The target was the UbiC transcription regulator-associated domain-containing protein from Companilactobacillus paralimentarius.

Target sequence: MNLETAREVPSLIKKQLQLRGDESLWKLERLRLGNGEPLTHEEIYLQKRFVPDLTKENAATSLFKMIEKNISIAYASQELEAVILEGKVSELLKSKPGEPTFLAHTTSYSADGYPVLHDESYYRSDKYSFHNILYRHH

Starting minibinder sequence: GYRLDFVVTPIENGYRLDVTVTGIDPDEDLTAYADSIEDAIREAAEIAPRLALRVMRERGIAPEDLRVFVDVRILN

Predicted complex (target, then binder):
Amino acid sequence: MNLETAREVPSLIKKQLQLRGDESLWKLERLRLGNGEPLTHEEIYLQKRFVPDLTKENAATSLFKMIEKNISIAYASQELEAVILEGKVSELLKSKPGEPTFLAHTTSYSADGYPVLHDESYYRSDKYSFHNILYRHH
Amino acid sequence: GYRLDFVVTPIENGYRLDVTVTGIDPDEDLTAYADSIEDAIREAAEIAPRLALRVMRERGIAPEDLRVFVDVRILN
């Protein structure tokens, strides 16, 4: 778990968040576990003005609750791609070298279409499971 | 490509996700549940890879050739 002021924001993320260039951003990194095993590595960017009171503690458990005090999330758009993990993220996920994972690029928006946060998340394909109940409707 | 459309509706004890999957042979409308908006968005990102893996296995598509798009709408 890491929370810091973003110092070098990739140009793609600046574009996705529609930044003017002078905004102060949080950068949040989270490793999500399932039964003690790494499942997901998240890298999240959002403007500090949406969550000025963000801390490592509430960012780990309550990020969207903190955001929703100031701005409501109305929709999200995601694109998934398969990637081969190497380096730091692969080590954090305890994945086997060369195994494909899914990278999800997610932008979450207010009802007015304003981008509120952007999430780059890596999902471990060999350990992933559904934890919900699915009902089929015909 | 393949597309998943999620409509997230508040219910008494959380949120219901109604999922429409486009581009996979059987028409399927799926239902899932989440405890929070954050969890609903995460469940959407978790459901999509599982469906993608099923399609890749059934149709022999390499992972790098798969294109999956997900939209999540959250209702009041």
């Amino acid at each position: 778990m890491n929370l810091e002021t973003a110092r070098e924001v990739p140009s793609l993320i600046k574009k996705q968040l529609q930044l003017r260039g002078d905004e102060s951003l949080w950068k949040l990194e989270r490793l999500r576990l399932g039964n003690g095993e790494p499942l997901t590595h998240e890298e999240i960017y959002l403007q500090k003005r949406f969550v000025p009171d963000l801390t490592k503690e509430n960012a780990a458990t309550s990020l969207f609750k903190m955001i929703e005090k100031n701005i409501s999330i109305a929709y999200a758009s995601q694109e998934l791609e398969a990637v081969i993990l190497e380096g730091k993220v692969s080590e954090l996920l305890k994945s086997k070298p060369g195994e494909p994972t899914f990278l999800a690029h997610t932008t979450s928006y207010s009802a007015d279409g304003y981008p509120v946060l952007h999430d780059e998340s890596y999902y471990r394909s060999d350990k992933y499971s559904f934890h919900n109940i699915l009902y089929r409707h015909h | 490509g393949y597309r998943l459309d999620f409509v997230v509706t508040p219910i008494e004890n959380g949120y219901r996700l109604d999922v429409t999957v486009t581009g996979i042979d059987p028409d399927e409308d799926l239902t899932a549940y989440a405890d929070s908006i954050e969890d609903a968005i995460r469940e959407a990102a978790e459901i999509a890879p599982r469906l993608a893996l099923r399609v890749m296995r059934e149709r022999g598509i390499a992972p790098e050739d798969l294109r999956v798009f997900v939209d999540v709408r959250i209702l009041n």

Nothing was tested in the laboratory, and all structures and effects on binding described here are model predictions.

## Trial 1: position 74

Replacing the binder's isoleucine 74 with threonine, in strand 4, ranked worse than the starting design, which remained the template (the best design so far). Ile74 had packed against the target's Ile73 and Ala74. Threonine kept the backbone pairing with Ala74 and added a hydrogen bond to that residue's backbone, but lost both packing contacts. The extra polar bond apparently did not make up for the missing hydrophobic surface.

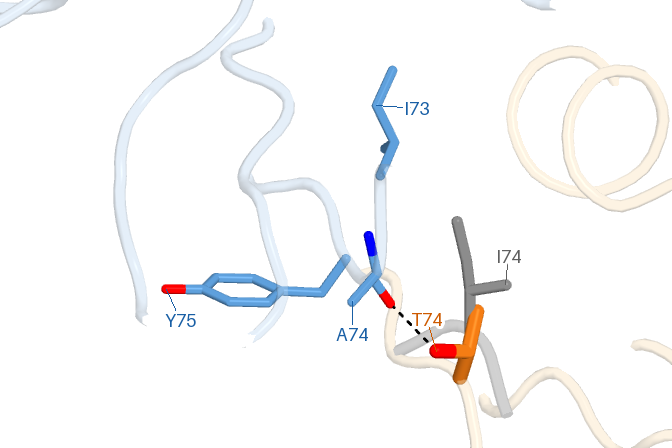
Isoleucine 74 to threonine beside the target's Ile73, Ala74 and Tyr75, with the old side chain gray, the new one orange and target residues blue. The close-ups each come from a single predicted structure, whose polar contacts are dashed; only those that persist from model to model count as bonds in the text.

## Trial 2: positions 50, 63 and 72

The binder received arginine 50 to methionine, proline 63 to serine and valine 72 to arginine, and ranked far worse. The template was retained. In its helix 1, Arg50 packed on the target's Tyr128 and hydrogen bonded to that residue's backbone, while the loop residue Pro63 only grazed the target's Ala82. Val72, in strand 4, paired with and packed against the target's Ala76. A long, charged arginine may fit poorly there, but the variant could not be placed reliably on the target, and no replacement was isolated.

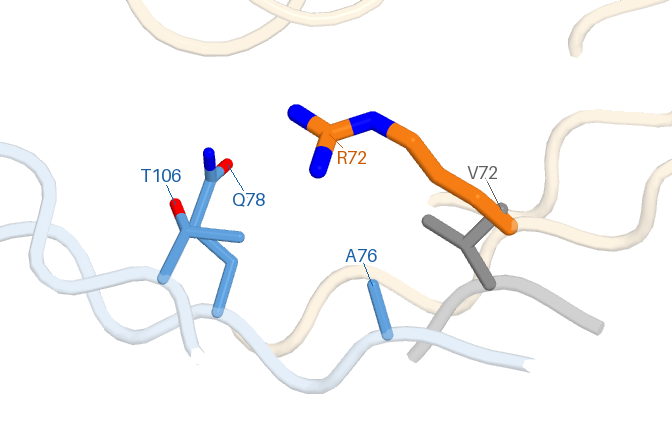
Valine 72 to arginine near the target's Ala76, Gln78 and Thr106.

## Trial 3: position 33

Changing tyrosine 33 to threonine in the binder's strand 3 left computed binding about level, and the template stood. The tyrosine ring had rested on the target's Tyr135, whereas the shorter threonine made no lasting contact. This aromatic pairing therefore seemed to contribute little.

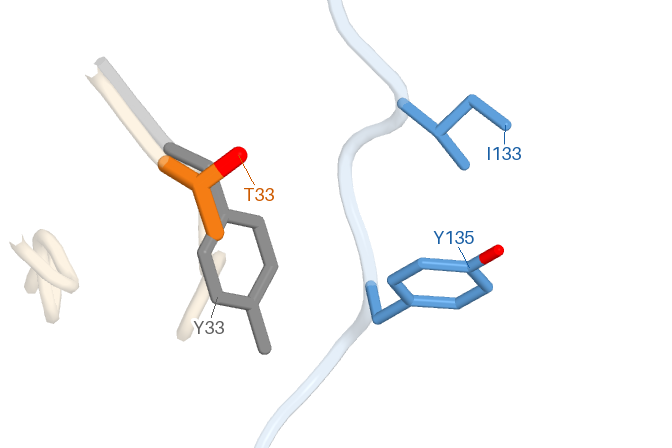
Tyrosine 33 to threonine near the target's Ile133 and Tyr135.

## Trial 4: position 70

With valine 70 changed to isoleucine in strand 4, the binder ranked about the same, so the template kept valine. Both residues formed a backbone hydrogen bond with the target's Gln78 and packed against it. Both are branched, hydrophobic and well suited to strands, and the extra carbon found no new partner.

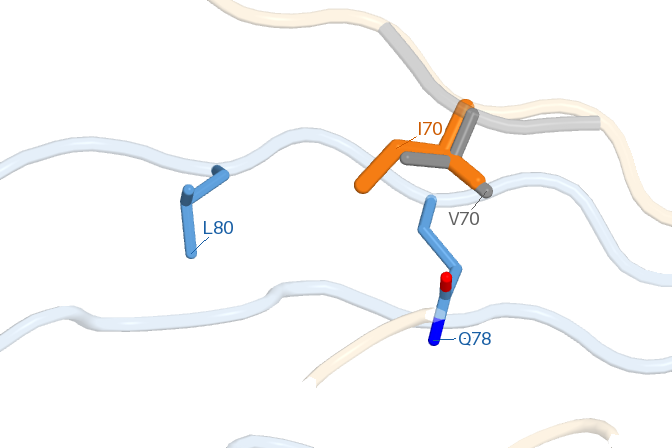
Valine 70 to isoleucine beside the target's Gln78 and Leu80.

## Trial 5: position 69

Phenylalanine 69 to arginine, in the binder's strand 4, made little difference to computed binding and was not adopted. Packing against the target's Glu79 gave way to a hydrogen bond with its Ser77, and no salt bridge to Glu79 appeared. This polar stretch of the target seemed to accept either kind of side chain.

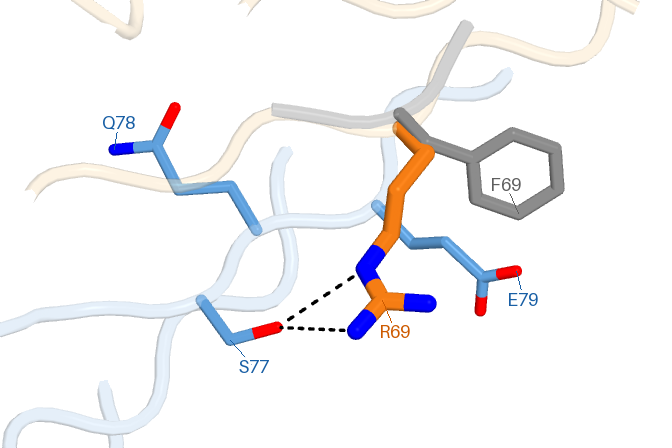
Phenylalanine 69 to arginine beside the target's Ser77, Gln78 and Glu79.

## Trial 6: position 28

After replacement of glutamate 28 with leucine in strand 3, the binder ranked level with the template, which was kept. Glu28 had packed on the target's Arg136 and formed a salt bridge with it, while leucine merely brushed Tyr135 and Arg136. The binder's Thr31 also lost its hydrogen bond to the target's His137. These polar links appeared dispensable, perhaps because water competes for them near the end of the target chain.

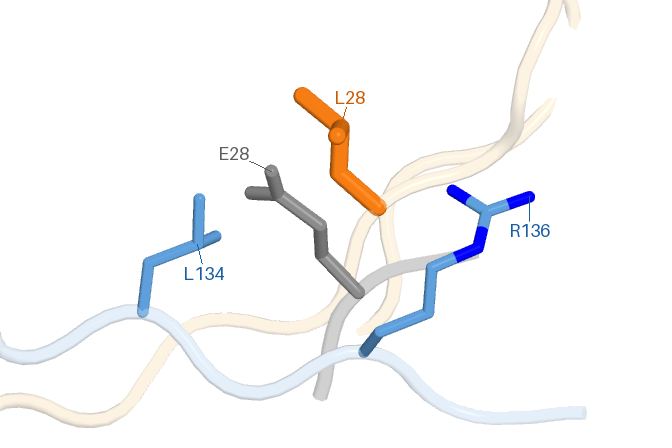
Glutamate 28 to leucine near the target's Leu134 and Arg136.

## Trial 7: positions 28, 41 and 46

Glutamate 28 to lysine, isoleucine 41 to methionine and glutamate 46 to lysine were made together in the binder, and computed binding went down. The template was unchanged. Lys28 lost the salt bridge to the target's Arg136, although trial 6 suggested that this loss alone mattered little.

In helix 1, Met41 still packed on the target's Phe64 but lost the contact with Ala76 and a backbone hydrogen bond to Gln78. Lys46 still lay against the target's Tyr128, but no longer hydrogen bonded to it or packed on Tyr123. The helix losses were plausible causes, though their shares could not be separated.

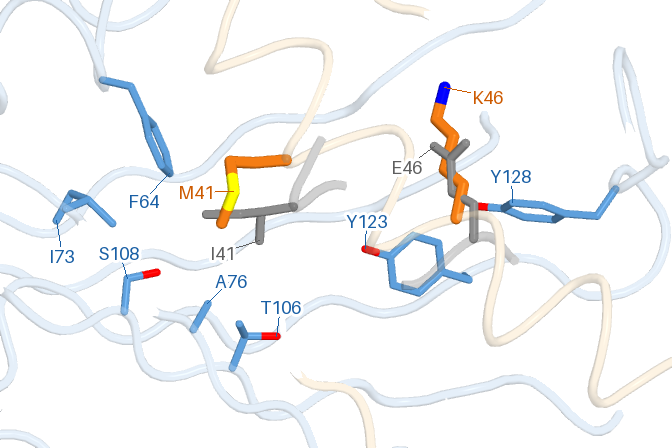
Isoleucine 41 to methionine and glutamate 46 to lysine, with target residues including Phe64, Ala76, Tyr123 and Tyr128.

## Trial 8: position 47

Replacing isoleucine 47 with alanine in the binder's helix 1 ranked far better, and this variant became the template. Ile47 had packed on the target's Phe130, whereas alanine only skimmed Leu134. The gains lay elsewhere: the binder's Leu30 now packed on the target's Leu134, its Pro49 reached the target's Tyr128, and its Asp71 hydrogen bonded to the target's Tyr75.

The smaller side chain may have let the binder settle more closely against the target loop bearing Phe130 and Leu134. Alanine also favors helices more than isoleucine does, which could have contributed.

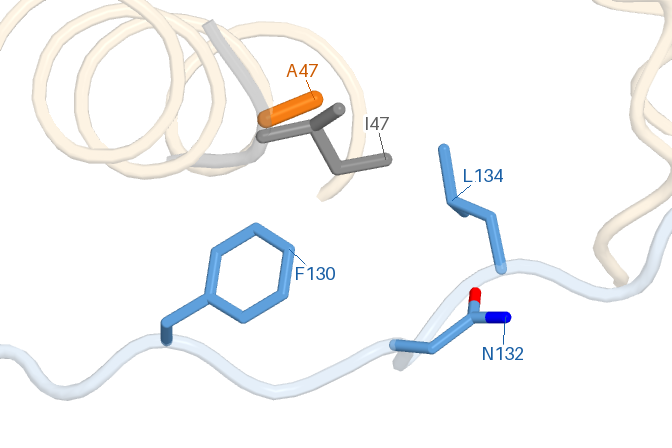
Isoleucine 47 to alanine near the target's Phe130, Asn132 and Leu134.

## Trial 9: positions 48, 54 and 72

Computed binding fell sharply when the binder's alanine 48 was changed to valine, arginine 54 to glutamine and valine 72 to alanine. The Ala47 template was retained. In it, Ala48 of helix 1 packed on the target's Leu80, Arg54 of the same helix had no regular partner, and Val72 of strand 4 lay against the target's Ala76. Valine may have crowded the helix contact, or alanine may have weakened the strand, but without a dependable model of the complex neither idea could be checked.

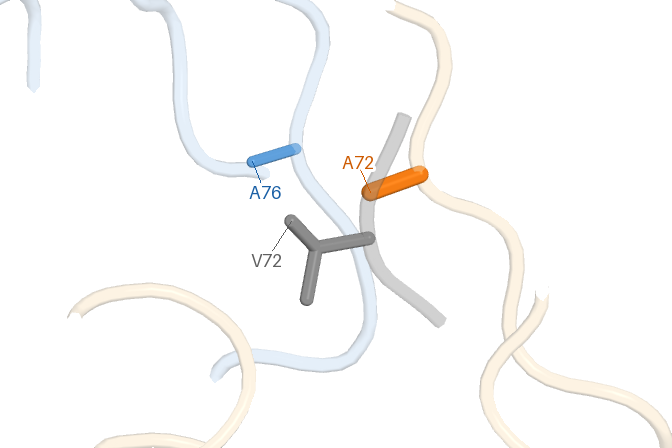
Valine 72 to alanine beside the target's Ala76.

## Trial 10: positions 38, 50 and 74

A binder combining glutamate 38 to glutamine, arginine 50 to isoleucine and isoleucine 74 to asparagine ranked far worse and was discarded. In the template's helix 1, Glu38 formed a salt bridge with the target's Arg30 and packed on Phe64, while Arg50 lay against the target's Tyr128 and Ile133. Neutral glutamine cannot form that salt bridge, and asparagine removed hydrophobic bulk from strand 4, as threonine had in trial 1. Both were possible causes, but the variant's position on the target was too uncertain to assign contacts.

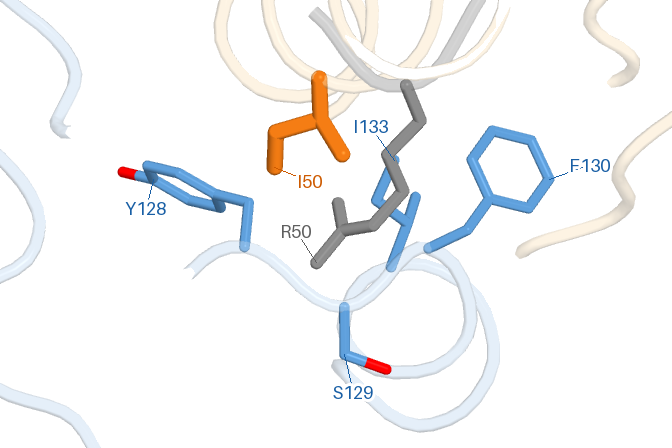
Arginine 50 to isoleucine near the target's Tyr128, Ser129, Phe130 and Ile133.

## Trial 11: positions 7, 49 and 50

With valine 7 changed to threonine, proline 49 to methionine and arginine 50 to proline, the binder's computed binding went up. All three replacements passed into the new template. Position 7, in strand 1, had no consistent target contact before or after. In helix 1, Met49 packed on the same target residues as proline had: Leu80, Phe102, Tyr123 and Tyr128. Pro50 kept the contact with the target's Ile133 and exchanged Tyr128 for Asn132.

The binder's Ile37, Ile41 and Arg42 gained packing on the target's Phe64, Ala76 and Tyr123, respectively, while its Ala48, Leu66 and Val72 lost packing on Leu80, Phe102 and Ala76. Flexible methionine may have filled the largely aromatic pocket more fully, and moving the proline may have adjusted the helix, but the gain belonged to the set as a whole.

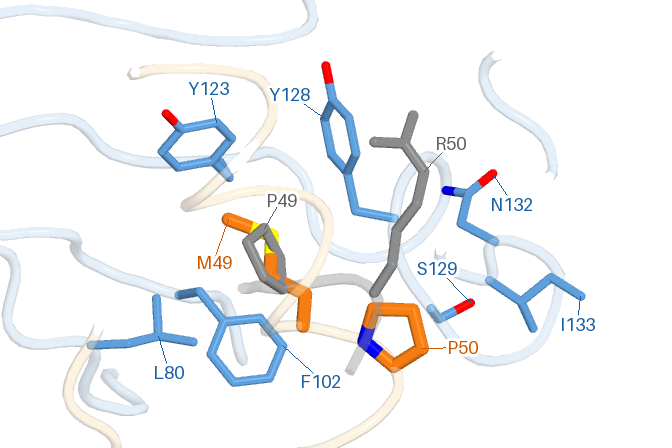
Proline 49 to methionine and arginine 50 to proline, with target residues including Leu80, Phe102, Tyr123, Tyr128, Asn132 and Ile133.

## Trial 12: positions 32, 49 and 51

The binder's alanine 32 was replaced with leucine, methionine 49 with tyrosine and leucine 51 with threonine, and the result ranked worse. The template stayed as it was. Position 32, in strand 3, made no stable target contact in either form, and position 51, in helix 1, shifted from a faint contact with the target's Leu134 to one with Phe130.

Tyr49 kept the target's Leu80 and Phe102 and reached Ala82, but lost Tyr123 and Tyr128. The binder's Ala52 and Val68 also lost packing on the target's Phe102 and Leu80, despite a new salt bridge from its Arg67 to the target's Glu81. A rigid ring may have fitted the pocket less well than methionine, though it was not tested alone.

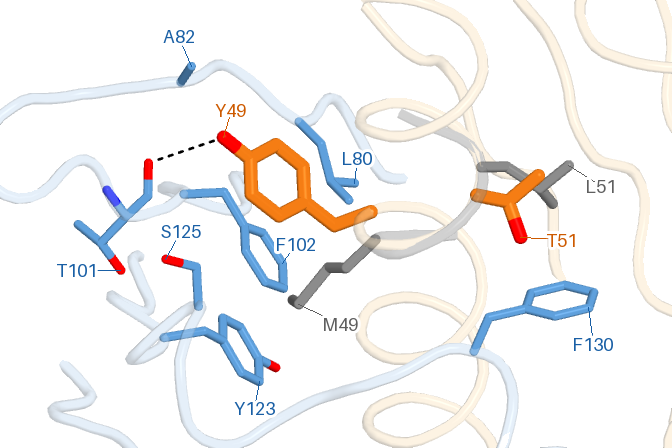
Methionine 49 to tyrosine and leucine 51 to threonine, with target residues including Leu80, Ala82, Phe102, Tyr123 and Phe130.

## Trial 13: position 30

Leucine 30 to glutamate, in the binder's strand 3, sent computed binding steeply down, and the template kept leucine. Leu30 had packed on the target's Leu134 and Tyr135, whereas glutamate held no contact. Farther away, the binder's Arg42 left the target's Tyr123, and its Ile74 lost both packing on Ile73 and backbone pairing with Ala74. A charge on this hydrophobic patch seemed to shift the whole binder.

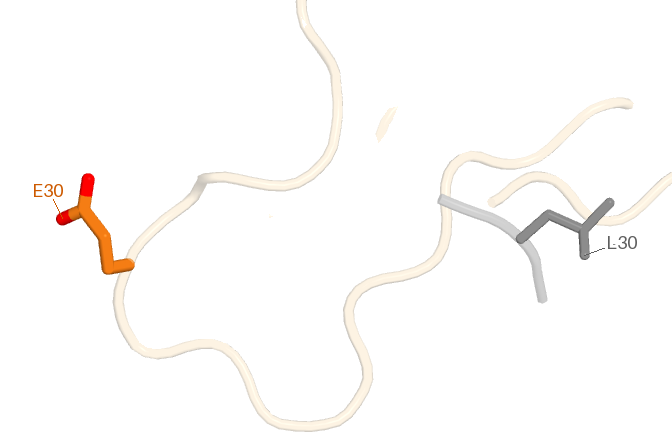
Leucine 30 to glutamate, with the old binder laid onto the new pose and no target residue near enough to draw.

## Trial 14: position 62

Replacing alanine 62 with aspartate in a binder loop left the ranking essentially unchanged, and the template was retained. Neither side chain engaged the target, which probably explained why the charge was tolerated. A salt bridge appeared between the binder's Arg67 and the target's Glu81, without evident benefit.

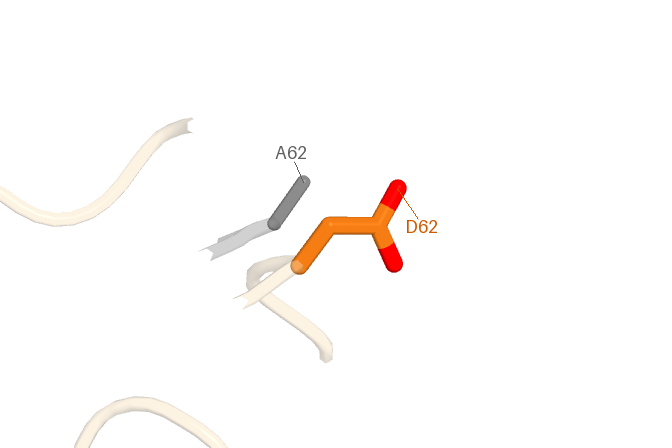
Alanine 62 to aspartate, with no target residue within drawing distance.

## Trial 15: positions 19, 42 and 74

Together, the binder replacements valine 19 to tryptophan, arginine 42 to glutamine and isoleucine 74 to leucine ranked far worse and were not carried forward. Position 19, in strand 2, did not engage the target in either form, although bulky tryptophan could have disturbed the binder's fold. Leu74 preserved isoleucine's contacts with the target's Ile73 and Ala74.

In helix 1, Arg42 had packed on the target's Arg32 and Tyr123, despite sharing a positive charge with Arg32. Gln42 hydrogen bonded to Arg32 but lost both packing contacts. The binder's Glu46 also lost its salt bridge to Arg32, and its Met56 left the target's Phe102. Removing a like-charge pair was thus not enough to help this combination.

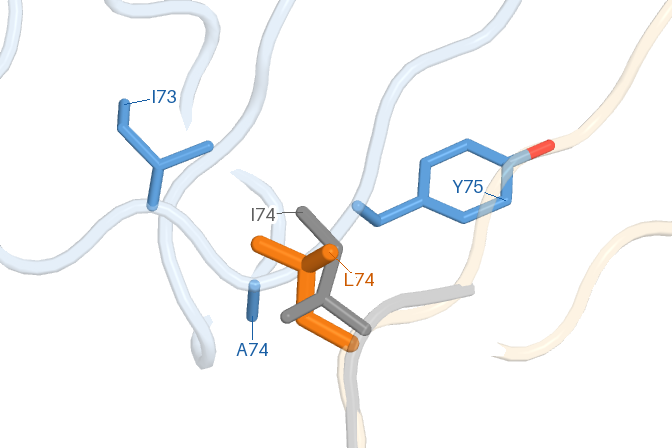
Isoleucine 74 to leucine beside the target's Ile73, Ala74 and Tyr75.

## Trial 16: positions 33, 46 and 71

When the binder carried tyrosine 33 to leucine, glutamate 46 to tryptophan and aspartate 71 to asparagine, computed binding dropped a long way. The template stood. Its Tyr33 no longer had a consistent target contact, and its Asp71 lay only lightly against the target strand. Glu46, by contrast, formed a salt bridge with the target's Arg32, packed on Tyr123 and Tyr128, and hydrogen bonded to Tyr128. Large, uncharged tryptophan was therefore the likeliest cause, although no reliable pose was available to confirm it.

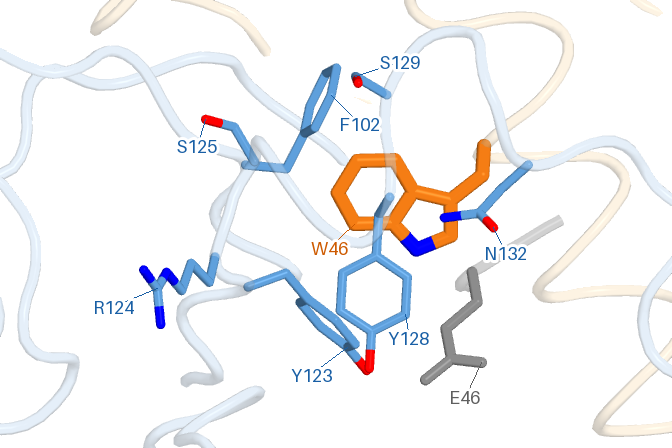
Glutamate 46 to tryptophan, with the variant laid onto the earlier design's pose near target residues including Phe102, Tyr123 and Tyr128.

## Trial 17: position 74

The single replacement of isoleucine 74 with methionine in the binder's strand 4 ranked far worse, leaving the template in place. Methionine kept the backbone hydrogen bond and packing with the target's Ala74 but lost Ile73, as threonine had. One lost contact hardly explained so large a fall, but the two single replacements suggested that this site needed both hydrophobicity and isoleucine's compact, branched shape.

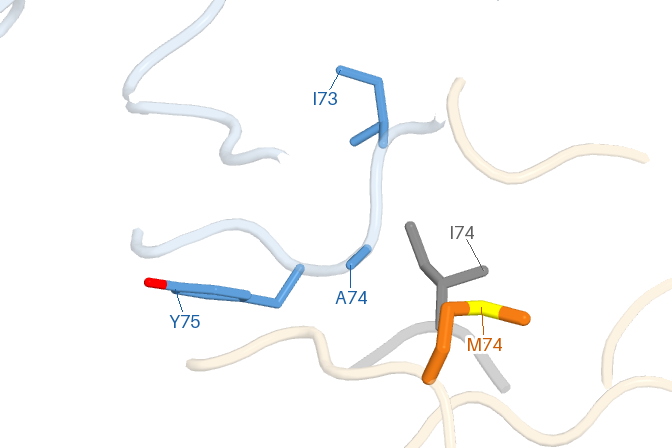
Isoleucine 74 to methionine beside the target's Ile73, Ala74 and Tyr75.

## The best design and the target's preferences

The best design was the template from trial 11, which ranked far better than the start and had a confidently predicted interface. It carried valine 7 to threonine, isoleucine 47 to alanine, proline 49 to methionine and arginine 50 to proline.

Final sequence: GYRLDFTVTPIENGYRLDVTVTGIDPDEDLTAYADSIEDAIREAAEAAMPLALRVMRERGIAPEDLRVFVDVRILN

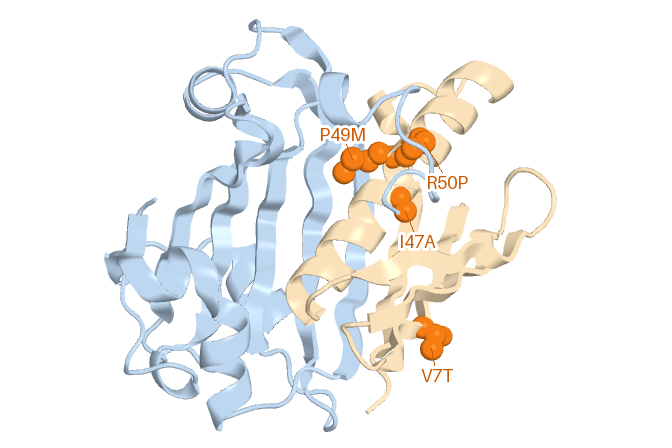
The whole final complex, with the target pale blue, the binder pale orange and side chains that differ from the start as orange spheres.

The predictions favored a binder strand whose Val68, Val70, Val72 and Ile74 paired through the backbone with the target's Leu80, Gln78, Ala76 and Ala74. Single replacements most clearly supported isoleucine at binder position 74, leucine at 30 against the target's Leu134 and Tyr135, and a small alanine at 47.

Along the binder's helix, the favored design placed Ile37 and Ile41 on the target's Phe64, Met49 among Leu80, Phe102, Tyr123 and Tyr128, and Pro50 against Asn132 and Ile133. Its Ala52, Leu53 and Met56 covered the target's Phe102. Acidic Glu38 and Glu46 met the target's Arg30 and Arg32, with the binder's long Arg42 packed on Arg32 and Tyr123. These helix preferences were less certain, because they rested on contacts and combined replacements.

Binder positions 28, 33, 62, 69 and 70 each tolerated the single replacement tried. The predictions argued against a negative charge at 30, isoleucine's bulk at 47, and threonine or methionine at 74, and more tentatively against tyrosine at 49, replacing Val72, or removing the acids at 38 and 46.